# Fitting a helical minibinder to a MoaD/ThiS protein

A phenylalanine sits on a strand of this target, a MoaD/ThiS family protein from a Candidatus Bathyarchaeota archaeon, with an arginine close by. Facing it is a 65-residue minibinder that presents two helices.

Target: MKVKVRVFGRLIDIFGNELEMELEPNAKMRDLLAKLREKTLSLEEEALNRYERDEPELTILLNGRNIHVLKKLETPLKDGDTVVLLPPVIGG

Starting binder: SEEEEIRDFIRFARRNFRQLVAVMLERGMSEEEIEKELRNFIDTMREAFRNLVKALEEERRARQQ

A model of the two together, with the target as the first chain:
Amino acid sequence: MKVKVRVFGRLIDIFGNELEMELEPNAKMRDLLAKLREKTLSLEEEALNRYERDEPELTILLNGRNIHVLKKLETPLKDGDTVVLLPPVIGG
Amino acid sequence: SEEEEIRDFIRFARRNFRQLVAVMLERGMSEEEIEKELRNFIDTMREAFRNLVKALEEERRARQQ
């Protein structure tokens, strides 16, 4: 399946503004983040790692919905989904 | 609730807009680069909001069957 990922803030330097990810059928948000981590340089992967430790530095929207109102990292993905990665609300 | 989720989205978009500007200024991005990123952010939030509303409407219809 293919999922579009739109990125803002510091992650733009790593991924650009938009990228398309190919995932296995029945992939979940956790799988997307793991794939993104594989594509990063080690210096910038810490933000993604914090999300897995329940100390998120990112906000993740799936088709406009914050994954906190869904199943968080277990939220299933479908072909054609759009995921938005946003910098943390705090700080600046 | 549907109202709460919409309110949360709007609050979230407002806060992220401000933080995006702050980060880009801290990084010394040019005015042109900042304008491009803000336009992209706004367009993305508009599309995301439309998708959110559509999803909430579909959920409401499913509950009323």

All structures and verdicts on binding here come from calculation, and none from measurement. Each variant is made from the template, the best design so far, and compared with it. Mutations always refer to the binder.

## Variant 1

Q: What does N16->H/L20->H do?

A: Predicted binding is about unchanged, so the template stays. On helix 1, H16 keeps the packing against target L86, adds V89 and hydrogen bonds to the P87 backbone. H20, like the leucine, only grazes target F8 and G9.

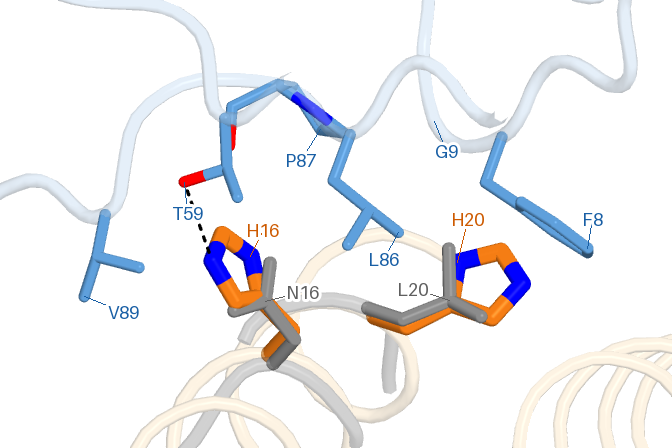
N16->H/L20->H near target F8, G9, L86 and V89, with old side chains gray, new ones orange and target residues blue. Throughout, dashed lines are the polar contacts of just the one model drawn; a bond that most other predictions lack is treated as absent in the text.

## Variant 2

Q: How does N51->T/L52->H fare?

A: The calculation disfavors it. These helix 2 positions originally rest against target loop residues N63 and R65, respectively. The variant cannot be placed reliably, and either mutation could be responsible.

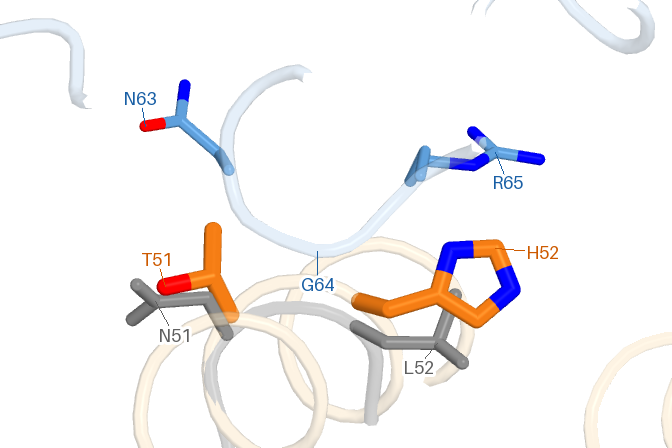
N51->T/L52->H overlaid on the template pose beside target N63, G64 and R65.

## Variant 3

Q: What about Q19->Y/E37->Y/T44->F?

A: This is predicted to impair binding. In the template, E37 hydrogen bonds to target N17, T44 fits against target R6, F8 and V84, and Q19 skims the target's P87–I90 loop. Three aromatic rings may be too bulky, but no dependable pose emerges to check.

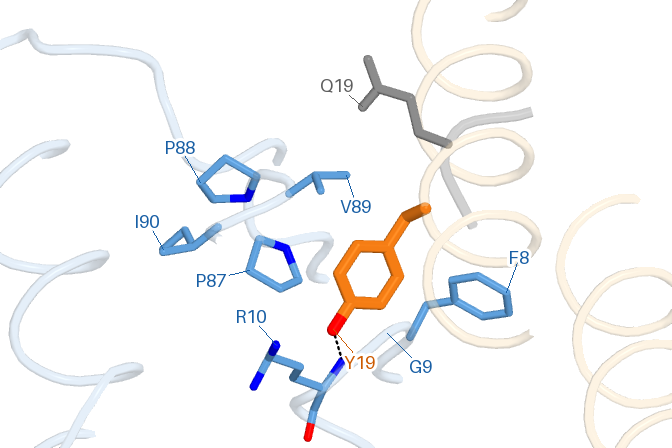
Q19->Y near target F8–R10 and P87–I90.

## Variant 4

Q: What follows from R27->F/F41->Q/L56->V?

A: Predicted binding weakens. The mutations remove R27's salt bridge to target D13 and F41's ring against target F8, while L56 hardly reaches the target. The pose becomes uncertain.

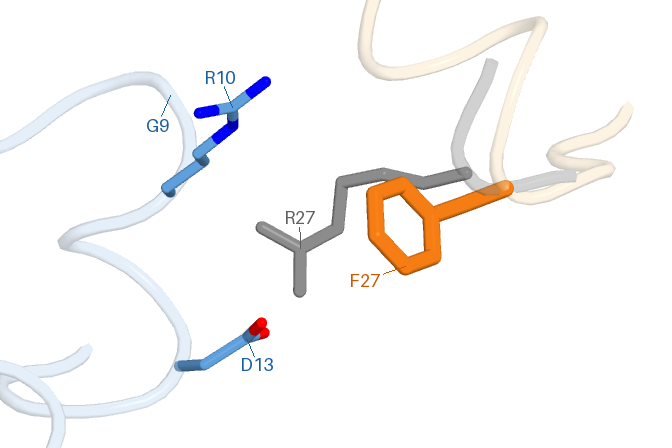
R27->F overlaid on the template pose near target G9, R10 and D13.

## Variant 5

Q: And R27->Y alone?

A: It is disfavored by the calculation, again without a trustworthy pose. Tyrosine cannot supply a positive partner for target D13, which suggests that arginine's charge matters at this spot on helix 1.

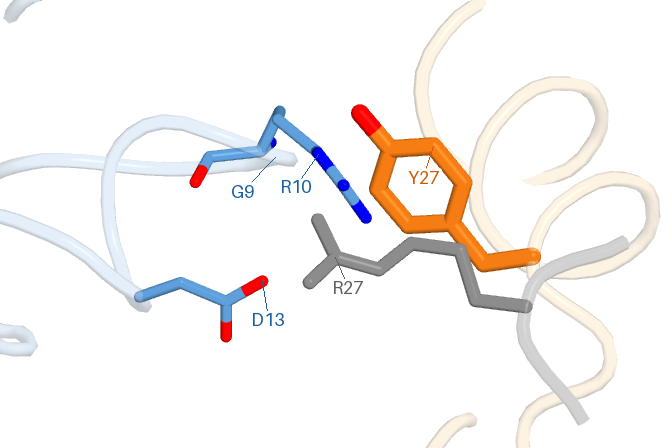
R27->Y near target G9, R10 and D13.

## Variant 6

Q: What does E37->S/N51->R change?

A: The calculation is indifferent, and the template stays. R51 hydrogen bonds to target N63, T82 and the G80 backbone. Meanwhile, S37 loses the bond to target N17, and binder E47 loses its salt bridge to target R6. Gains and losses may cancel.

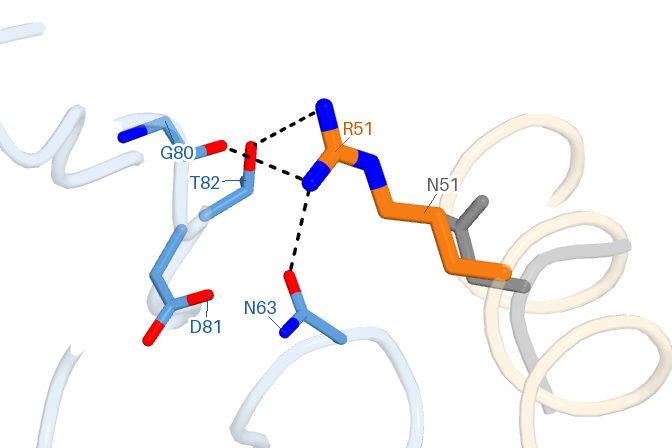
N51->R beside target N63, G80 and T82.

## Variant 7

Q: How does N40->D/T44->V fare?

A: It is predicted to improve binding greatly and becomes the template. On helix 2, D40 still packs against target F8 and adds a salt bridge to R6. V44 gives up threonine's hydrogen bond to that arginine but stays against target F8 and V84. An acid at the charged spot and a nonpolar group at the greasy one plausibly suit this surface, though their contributions cannot be separated.

The pose also shifts. Binder Q19 and V23 settle against target G9, while the E5 and E47 salt bridges disappear.

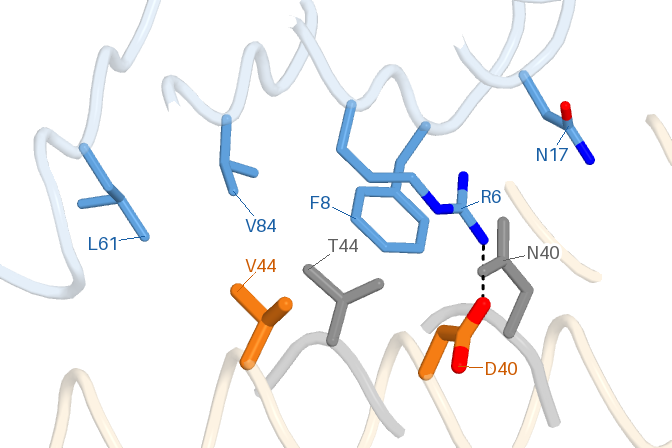
N40->D/T44->V against target R6, F8 and V84.

## Variant 8

Q: What happens with V23->Y?

A: The calculation disfavors it. Tyrosine packs on target G9 and R10 just as valine does, with no new partner. Binder Q19 leaves those residues for the target P88 backbone, and binder N16 loses target L86, so the ring may be unsettling helix 1.

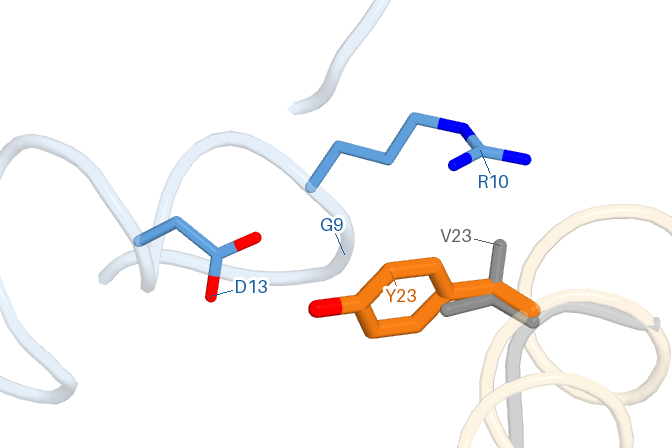
V23->Y near target G9, R10 and D13, with the old binder overlaid on the new pose.

## Variant 9

Q: What about L20->H/V23->Y/K54->R?

A: This combination is favored by the calculation and carried forward. H20 keeps leucine's contact with target F8 and adds a hydrogen bond to the G9 backbone. Y23 now extends to target I12 and D13, hydrogen bonding to the aspartate. Position 54 has no steady target contact either way. Since Y23 alone is disfavored, H20 may help seat it, although R54's role is untested.

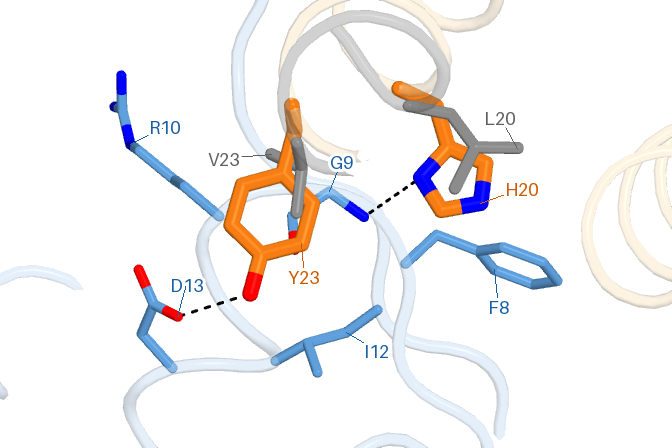
L20->H/V23->Y against target F8, G9, I12 and D13.

## Variant 10

Q: What is the effect of R27->I/E37->D?

A: Predicted binding falls sharply, and no reliable pose remains. In this template, R27 only brushes target D13, whereas E37 forms a salt bridge with target R6 and a hydrogen bond with N17. Aspartate may be too short for that job, but I27 could also contribute.

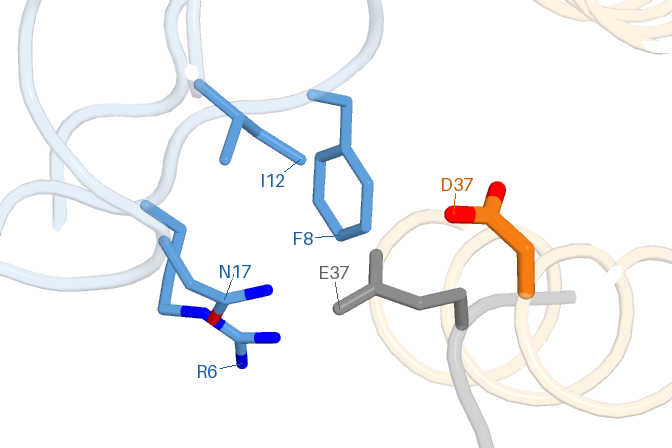
E37->D near target R6, F8 and N17.

## Variant 11

Q: And E37->Q?

A: The calculation strongly disfavors it. Glutamine has glutamate's length and keeps the hydrogen bond to target N17, but loses the salt bridge to R6. That points to the negative charge as important in this pose.

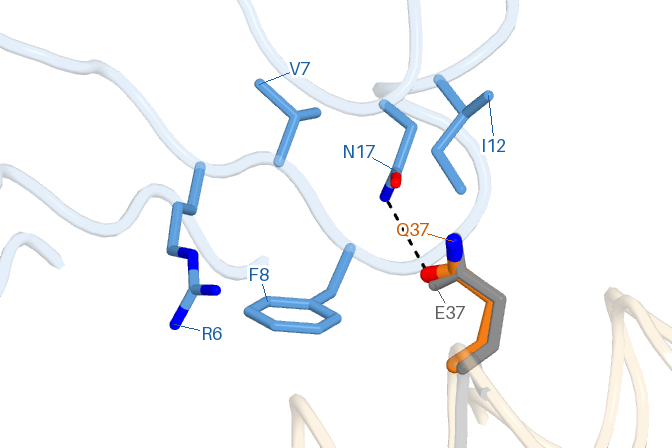
E37->Q near target R6, F8 and N17.

## Variant 12

Q: What does E37->G do?

A: It is predicted to impair binding severely. Glycine holds neither target R6 nor N17, and binder D40 loses its own salt bridge to R6. Glycine also tends to destabilize helices, which may add to the cost.

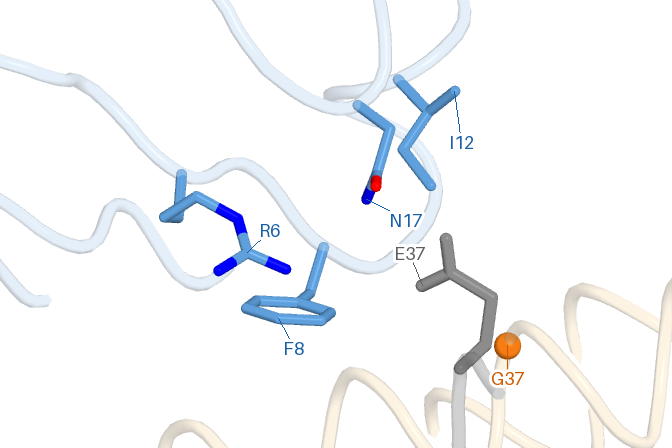
E37->G near target R6, F8 and N17.

## Variant 13

Q: How does Q19->N/E37->Y fare?

A: It is heavily disfavored by the calculation, with no credible pose. Position 37 again lacks its charge. In addition, Q19 hydrogen bonds to the backbone of target P88 and I90, which the shorter asparagine may not reach.

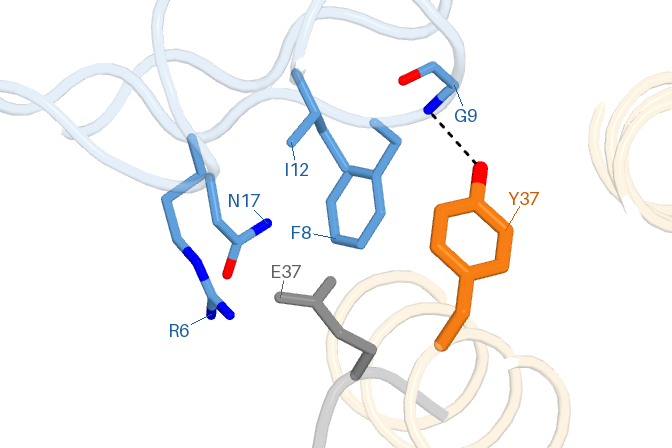
E37->Y near target R6, F8 and N17.

## Variant 14

Q: What comes of F12->E/F41->Y/E47->I?

A: A large loss of binding is predicted. F12 covers target T59, L86 and V89, whereas E12 hardly meets even T59. Y41 preserves the packing on target F8 and L86, and I47 slips away from target G64. A charge facing a mostly nonpolar patch is the likeliest cause, though it is not isolated.

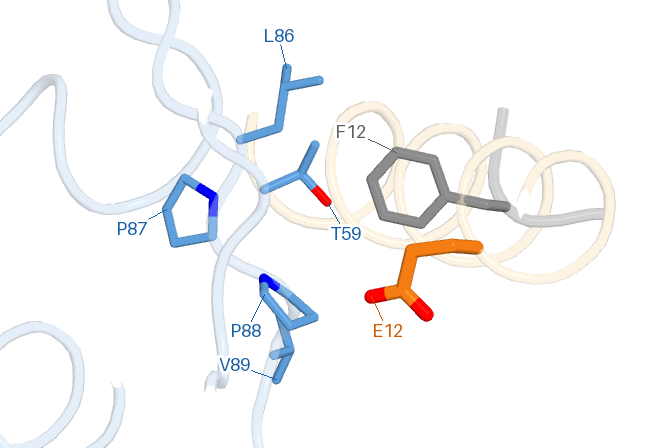
F12->E near target T59, L86 and V89.

## Variant 15

Q: What about R15->V/N16->H/N51->K?

A: The calculation disfavors the trio. V15 keeps target V89 but loses the terminal G92. H16 trades a hydrogen bond to the target P87 backbone for packing on V89. K51 leaves the target G64 backbone for N63 and T82. Lost backbone bonds may matter, but no single mutation can be blamed.

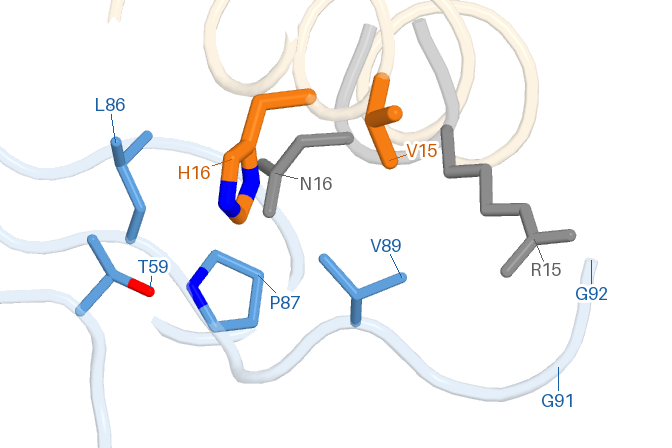
R15->V/N16->H near target L86, P87, V89 and G92.

## Variant 16

Q: What results from E37->Q/D40->N/N51->E?

A: This is predicted to impair binding. Both salt bridges to target R6 vanish, and E51 loses the hydrogen bond to the target G64 backbone. The penalty is milder than for E37->Q alone, and the contacts do not clearly say why.

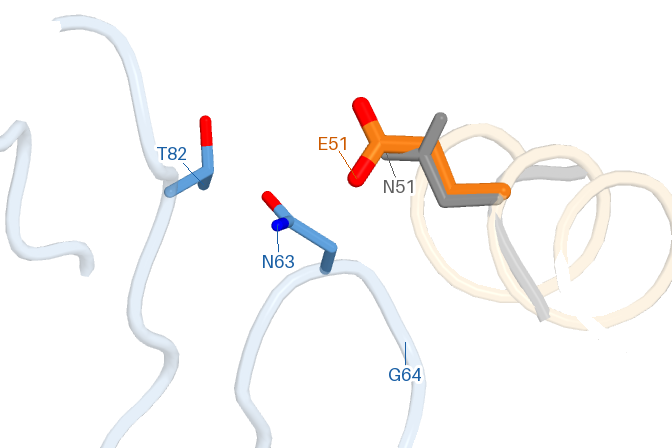
N51->E near target N63, G64 and T82, with the old binder overlaid on the new pose.

## Variant 17

Q: What does N51->S do?

A: Predicted binding declines. Asparagine hydrogen bonds to the target G64 backbone and packs on G64 and R65. Serine scarcely contacts either, probably because it is shorter.

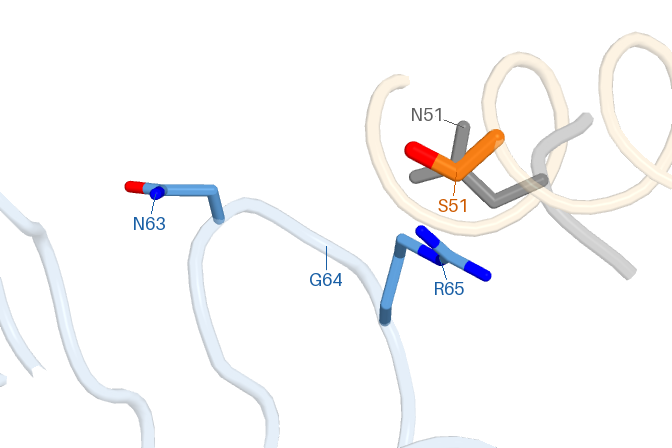
N51->S beside target N63, G64 and R65.

## Variant 18

Q: And N16->H alone?

A: It is favored by the calculation and becomes the template. The ring spans target L86 and V89, giving up asparagine's hydrogen bond to the P87 backbone. Broader packing may help in this setting, although binder F12, H20 and F41 each lose some contact, so the explanation is incomplete.

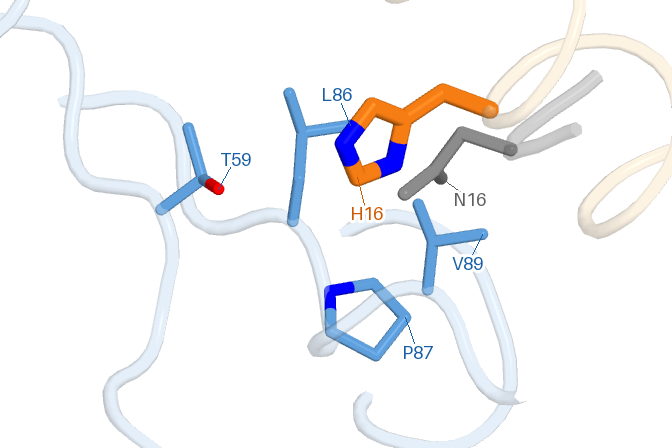
N16->H against target L86, P87 and V89.

## Variant 19

Q: How does F12->I/N51->S fare?

A: Predicted binding barely moves, and the template stays. I12 packs on target T59 as phenylalanine does. S51 gives up hydrogen bonds to the target N63 and G64 backbone but packs on N63. Binder E37 loses its salt bridge to target R6, while binder E5 gains one to target R65, perhaps in compensation.

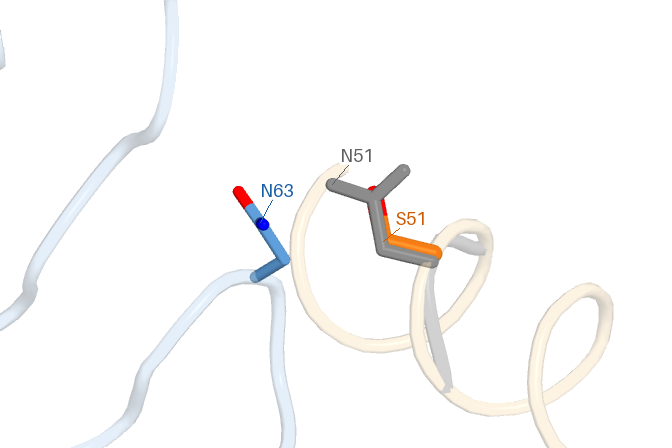
N51->S beside target N63, with the old binder overlaid on the new pose.

## What this target wants

The best design is variant 18, which carries N16->H/L20->H/V23->Y/N40->D/T44->V/K54->R. It is predicted to bind far better than the start, with a confidently modelled interface.

Final binder: SEEEEIRDFIRFARRHFRQHVAYMLERGMSEEEIEKELRDFIDVMREAFRNLVRALEEERRARQQ

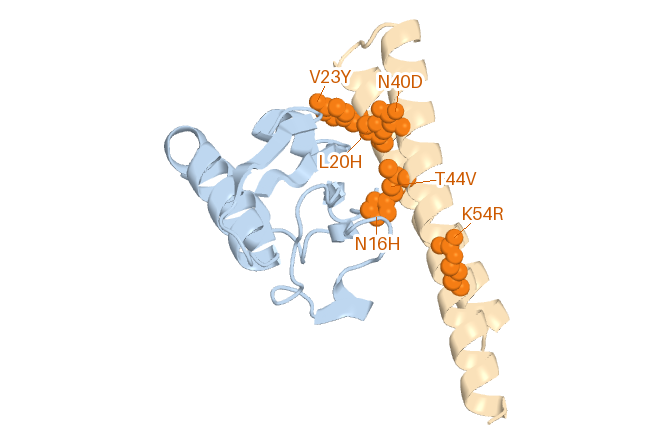
The final complex, with the target pale blue, the binder pale orange and side chains that differ from the start as orange spheres.

On helix 2, the predictions favor acids at 37 and 40 facing target R6, with nonpolar F41 and V44 against target F8. Asparagine at 51 suits the backbone of the target's N63–G64 loop, although its advantage depends on context.

On helix 1, they favor a nonpolar residue at 12 by target T59, histidine at 16 over target L86 and V89, and glutamine at 19 for the backbone of target P88 and I90. H20 and Y23 are favored in combination along target F8–D13, with R27 retained opposite D13.

The calculations argue against removing the charge at 37 once it pairs with target R6, replacing R27 with an uncharged residue, or adding Y23 by itself. An acid at 12 also looks risky, though it appears only alongside other mutations.